Client: The target is a CENP-V/GFA domain-containing protein from Alphaproteobacteria: MEKKMIDKTAGCFCGEHKFNVLLDEKPRVFNCHCIDCRKKIGGIISIIQLRENAVDIDKSKLGTYEHSGGSGNKIKKFFCKKCAAPILTYVSKWDKFYLYAGILDDVSILKSAYNIFYEDSHFPFMEISERELKT

The starting nanobody, numbered sequentially along its chain, is: QVQLVESGGGLVQAGGSLRLSCAASGFTSSITSTRWYRQAPGKEREWVAAIFYAESSIYYADSVKGRFTISRDNAKNTVYLQMNSLKPEDTAVYYCNVAVQVGPGRLGDYWGQGTQVTVSA

Here is the predicted structure of the unmutated complex.
């Protein structure tokens, strides 16, 4: 099955980092409702799976924060050192980088999302119906 | 003055090879990436391959993976697309596109004029 890749741009709030990413034509988006994400970002996080981890940024120029999961999994957060905008999350279990959806310039391609860890600690004001959770 | 010049297109039989070049000149700002697109008659332009300079990463569309190879000669400021095992469905005008850091928080992009590739059965 042939999956088309598309080339899109993203950038942090202050403009210090502006760069290209590769996405699938119908990219996978995840809304994470877990407690850790709420405390780290100040809300739910929406992240986009990158095609082949393709992001055109020199990661050595980003701020980082690491934390270990309970089973040796490492999560590495990347953010702009100037404006604190979150940029990427790396998950060692999957060897995957995810882009924060909020910094993608053209969000019109983000048609739907998976909601993960919803039952753990979702905000009550963001209640999602059972039908939407199954999509 | 800024210029992108594609070359290397032509007519070739199925199974053959061509090497396209994208030569950049006159850029005062750093090029951050080069990508190849193609557009067949009556179809939308589609992405083919890219080289991202920040970490020297290379990517291909599924339709060309294993047949096409992108490479970069920094000394000549030129990016190549080696196209092997060509098929009639590869027939298109091929364009190079470069992303350029034109200022803080600003990416510009520039297009070449295109080079025709025709693959006969």
């Amino acid at each position: 099955m042939e999956k088309k890749m598309i080339d899109k741009t993203a950038g942090c709030f202050c403009g210090e980092h502006k760069f290209n990413v590769l996405l699938d034509e119908k990219p996978r988006v995840f809304n994470c409702h877990c407690i850790d994400c709420r405390k780290k970002i100040g809300g739910i996080i929406s992240i986009i799976q990158l095609r082949e981890n393709a992001v055109d940024i020199d990661k050595s120029k980003l701020g980082t924060y690491e934390h270990s999961g309970g089973s040796g999994n490492k999560i590495k957060k990347f953010f702009c050192k100037k404006c604190a905008a979150p940029i990427l999350t790396y998950v060692s279990k999957w060897d995957k980088f995810y882009l924060y959806a909020g910094i993608l310039d053209d969000v019109s391609i983000l048609k739907s999302a998976y909601n993960i860890f919803y039952e753990d600690s979702h905000f009550p004001f963001m209640e999602i119906s059972e039908r939407e959770l199954k999509t | 003055q800024v210029q992108l010049v594609e070359s290397g297109g032509g007519l070739v039989q199925a199974g053959g090879s061509l090497r396209l070049s994208c030569a950049a000149s006159g850029f005062t700002s750093s090029i951050t990436s080069t990508r190849w697109y193609r557009q067949a008659p009556g179809k939308e332009r589609e992405w083919v391959a890219a080289i991202f300079y920040a970490e020297s990463s290379i990517y291909y569309a599924d339709s060309v993976k294993g047949r096409f190879t992108i490479s970069r000669d920094n000394a000549k400021n030129t990016v190549y697309l080696q196209m092997n095992s060509l098929k009639p469905e590869d027939t298109a005008v091929y364009y190079c596109n470069v992303a350029v850091q034109v200022g803080p928080g600003r990416l510009g992009d520039y297009w070449g004029q295109g080079t025709q590739v025709t693959v006969s059965a």

Consultant: All structures and binding effects here are computed predictions, not measurements.

Client: Does R35K, in the binder's CDR1, loosen its hold on the target?

Consultant: No, the predicted hold becomes firmer. R35 forms a salt bridge with target D7 and a hydrogen bond to target N20. Lysine keeps the bridge and loses that bond, so the contacts do not explain the gain. The edit is carried forward.

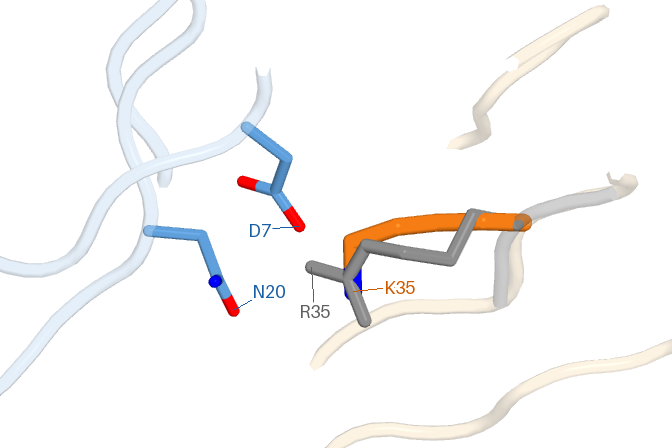
R35K beside target D7 and N20, with the old side chain gray, the new one orange and target residues blue. In every panel, a dashed line is a polar contact in that particular model; the description keeps to bonds found in a majority of the models.

Client: Does V102L, in CDR3, hurt or help?

Consultant: It helps predicted binding and is kept. Neither valine nor leucine makes steady contact with the target, and small shifts around target E2 offer no clear explanation.

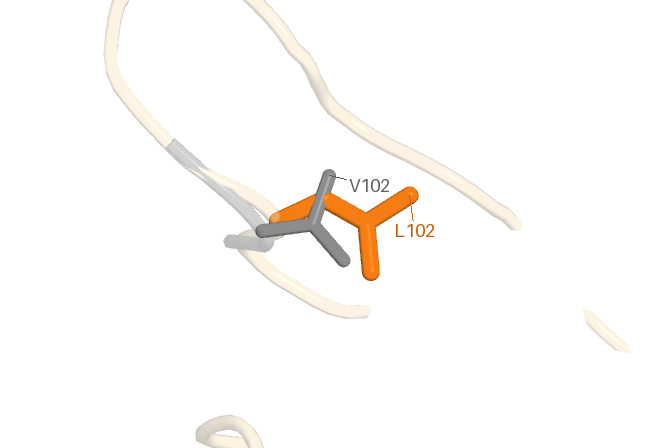
V102L, with no target residue close enough to draw.

Client: Does S33T/F52Y weaken binding?

Consultant: Yes, greatly in the prediction, which finds no reliable pose. Binder S33 in CDR1 only grazes target N20 and D56, while F52 in CDR2 rests against target N20, L22, A54, V55 and D56. Both edits add bulk, but this mutant cannot separate their effects.

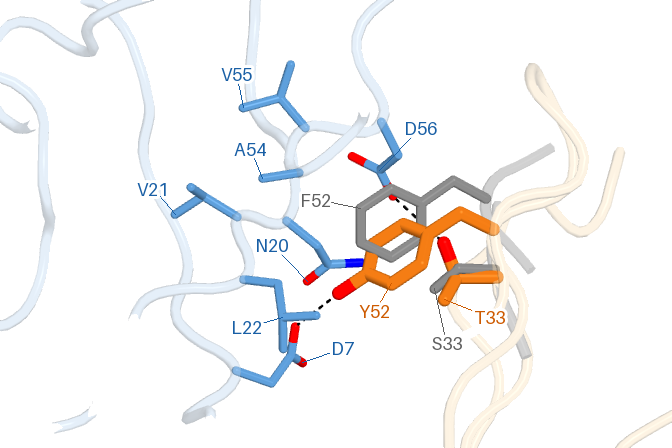
S33T/F52Y with target D7, N20, V21, L22, A54, V55 and D56.

Client: What does P104R/R106I, in CDR3, do to target engagement?

Consultant: Engagement is predicted to be stronger. P104 only brushes target G15, whereas arginine lies against it, hydrogen-bonds to the backbone of target C14 and forms a salt bridge with target E16, despite the like charge of target K82 nearby. Binder position 106 skims target K18 before and after. The new contacts suggest a role for R104, though the edits come together. Both join the best design so far.

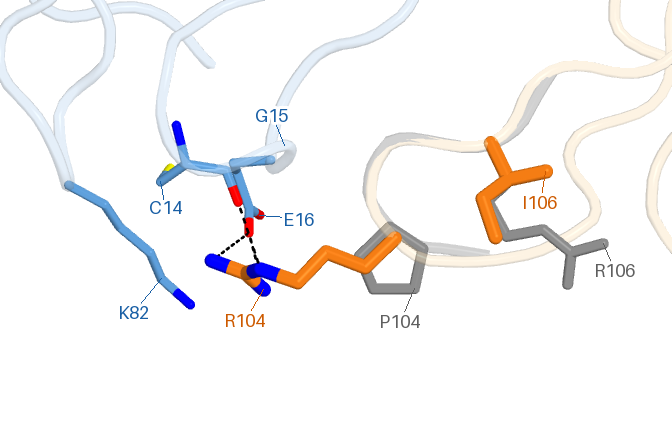
P104R/R106I with target C14, G15, E16 and K82.

Client: Summarise the binding consequence of T28I, in CDR1.

Consultant: Greatly reduced predicted binding, so T28 stays. Neither residue touches the target steadily, leaving the loss unexplained by contacts.

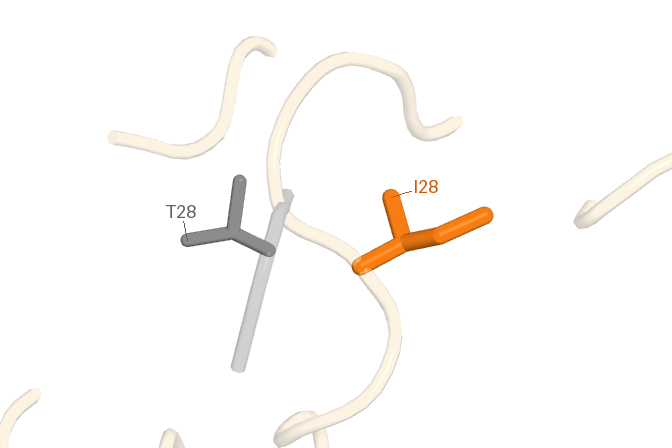
T28I, with the old binder laid onto the new pose and no target residue close enough to draw.

Client: Does S33N/D109P reduce the binder's hold?

Consultant: Yes, the predicted hold is far weaker, with no dependable pose. S33 lies at the edge of target N20 and D56, and D109 in CDR3 has no lasting contact. Asparagine might crowd that edge or proline might distort the loop, but neither can be blamed individually.

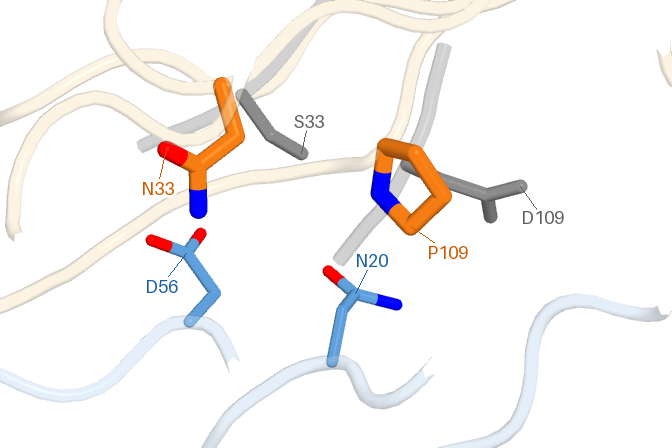
S33N/D109P laid onto the earlier design's pose, with target N20 and D56.

Client: Say whether R104S hurts or helps.

Consultant: It hurts predicted binding. Serine hydrogen-bonds to the backbone of target G15 but gives up arginine's bond to C14 and salt bridge with E16. A new bridge between binder E46 and target K4 does not make up the difference. This suggests that a long, positive side chain suits this target loop, and R104 stays.

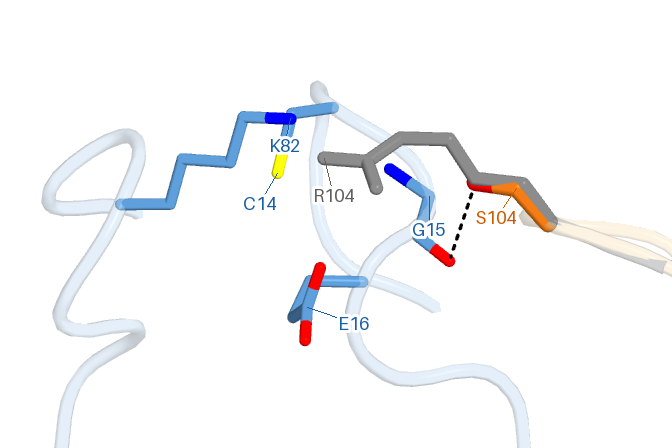
R104S with target C14, G15, E16 and K82.

Client: Does G105Y, in CDR3, weaken binding?

Consultant: Yes, the predicted loss is large, and no convincing pose emerges. Binder G105 makes a backbone-to-backbone hydrogen bond with target G15. Such a close approach may leave no room for a ring, or may need a backbone shape that glycine adopts most easily.

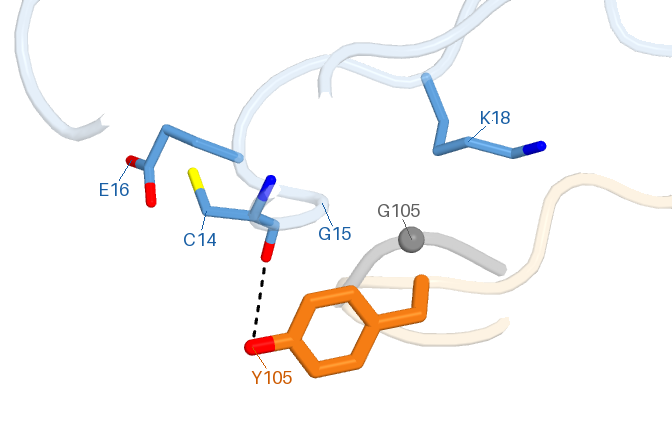
G105Y with target C14, G15, E16 and K18.

Client: Predict the consequence of A54M/G105N for engagement.

Consultant: Probably far weaker engagement, with no trustworthy pose. Binder A54 in CDR2 nestles against target D56, I57 and D58, with a backbone hydrogen bond to D56. Methionine could overfill that spot, but the glycine facing target G15 is also replaced, so A54M cannot be judged alone.

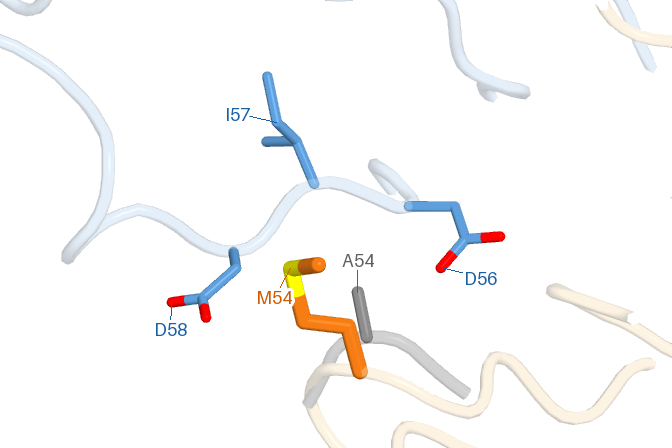
A54M laid onto the earlier design's pose, with target D56, I57 and D58.

Client: How does binding fare with S57N, in CDR2?

Consultant: It is essentially unaltered in the prediction. Neither small polar residue holds a contact with the target, which may explain the tolerance. The best design so far keeps S57.

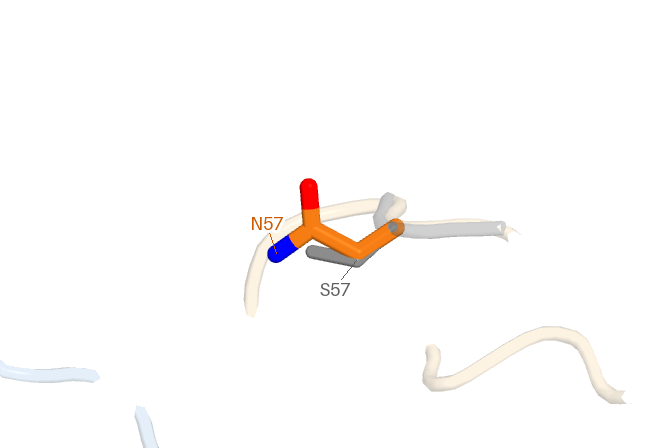
S57N, with no target residue close enough to draw.

Client: Does F52Y on its own loosen the hold?

Consultant: Yes, the predicted hold is greatly reduced, and no reliable pose is found. Tyrosine adds just a hydroxyl to the ring that sits on target N20, L22, A54, V55 and D56. That partly nonpolar patch may lack room or a hydrogen-bond partner for it. This edit could account for the S33T/F52Y result, leaving the effect of S33T unknown.

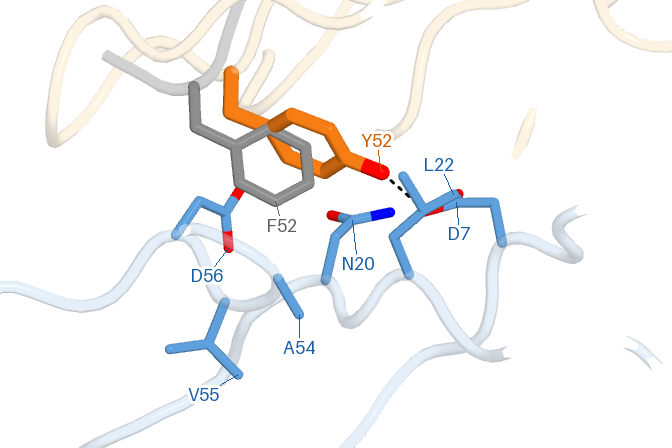
F52Y with target D7, N20, L22, A54, V55 and D56.

Client: Does S56G, in CDR2, help or hurt?

Consultant: Neither, as predicted binding is about the same. Serine has no steady target contact to lose, and glycine gains none. S56 is retained.

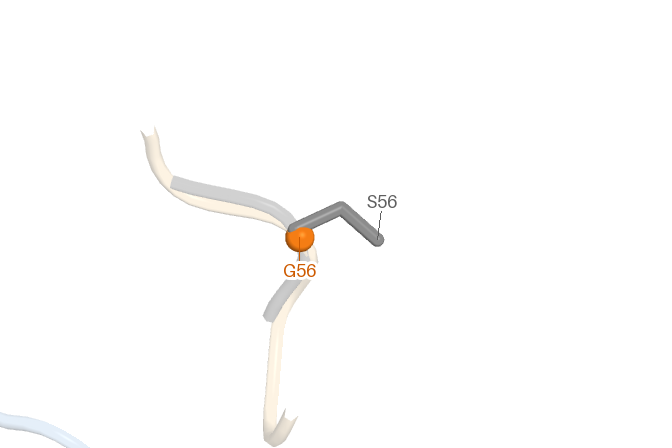
S56G, with no target residue close enough to draw.

Client: Does G105P weaken binding?

Consultant: Yes, it is predicted to be much weaker. Proline still touches target G15, but the backbone hydrogen bond disappears, and binder A54 loses its packing against target D56. Proline has no backbone NH and restricts loop shape, either of which could disrupt the pairing with G15.

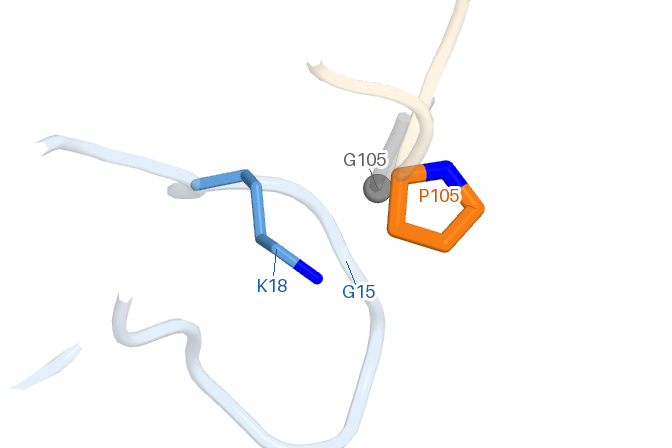
G105P with target G15 and K18.

Client: What follows from Y59R/G105A for engagement?

Consultant: Far weaker predicted engagement, in a different pose. Binder Y59 in CDR2 lies against target L22, E52 and A54, whereas arginine hydrogen-bonds to target Y90 and forms a salt bridge with D95. The backbone of binder residue 105 pairs with target M5 instead of G15. Either edit, or both, could cause the move.

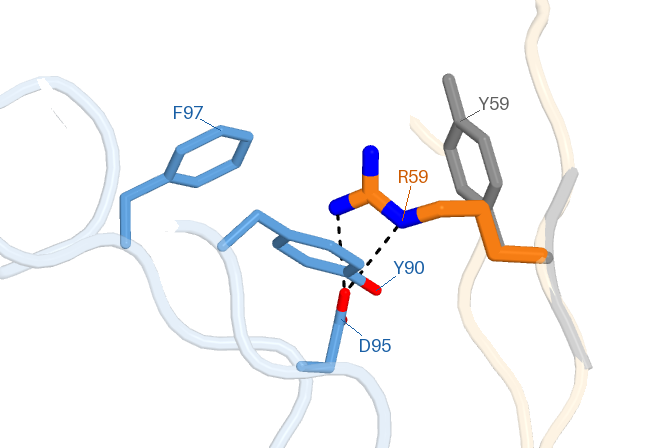
Y59R with target Y90, D95 and F97, the old binder laid onto the new pose.

Client: Summarise the binding consequence of F52N.

Consultant: Sharply reduced predicted binding, without a credible pose. Asparagine is smaller and polar, and probably cannot cover the patch around target L22 and V55 as phenylalanine does. Together with F52Y, this suggests that both size and nonpolar character matter.

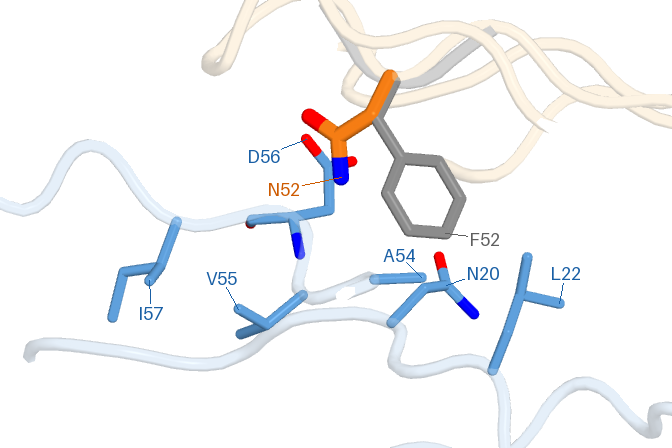
F52N laid onto the earlier design's pose, with target N20, L22, A54, V55, D56 and I57.

Client: Which design is best overall?

Consultant: The one carrying R35K/V102L/P104R/R106I. Its predicted binding is far better than the starting design's, with moderate confidence in the modelled interface. Its sequence is: QVQLVESGGGLVQAGGSLRLSCAASGFTSSITSTKWYRQAPGKEREWVAAIFYAESSIYYADSVKGRFTISRDNAKNTVYLQMNSLKPEDTAVYYCNVAVQLGRGILGDYWGQGTQVTVSA

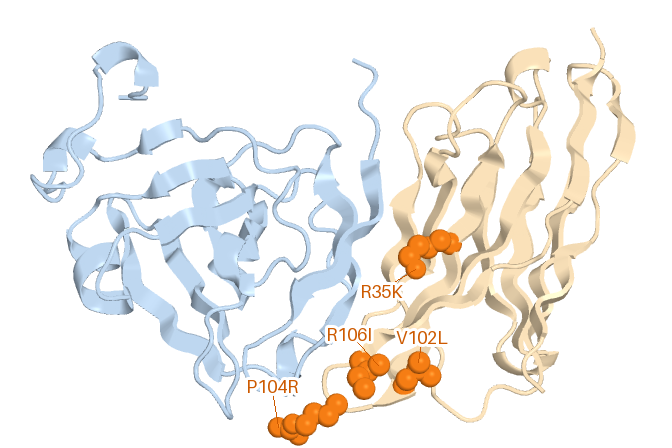
The final complex, with the target pale blue, the binder pale orange and side chains that differ from the start as orange spheres.

Client: What does this target want from a binder?

Consultant: The predictions favor phenylalanine at binder position 52, on the patch around target L22 and V55, and glycine at 105, pairing with the backbone of target G15. They also favor positive side chains facing the target's acids: lysine at 35 for D7 and arginine at 104 for E16.

Binder W47 and Y59 add aromatic packing on target L22, A54 fits against target D56 to D58, E55 pairs with target K59, and L107 lies on target K18 and F19, though none of these is edited in isolation. Binder positions 56 and 57 tolerate the small changes tried.

The predictions argue against adding a polar group at 52, replacing G105 or shortening R104 to serine. They also favor keeping T28 and L102, which affect the outcome without steadily touching the target.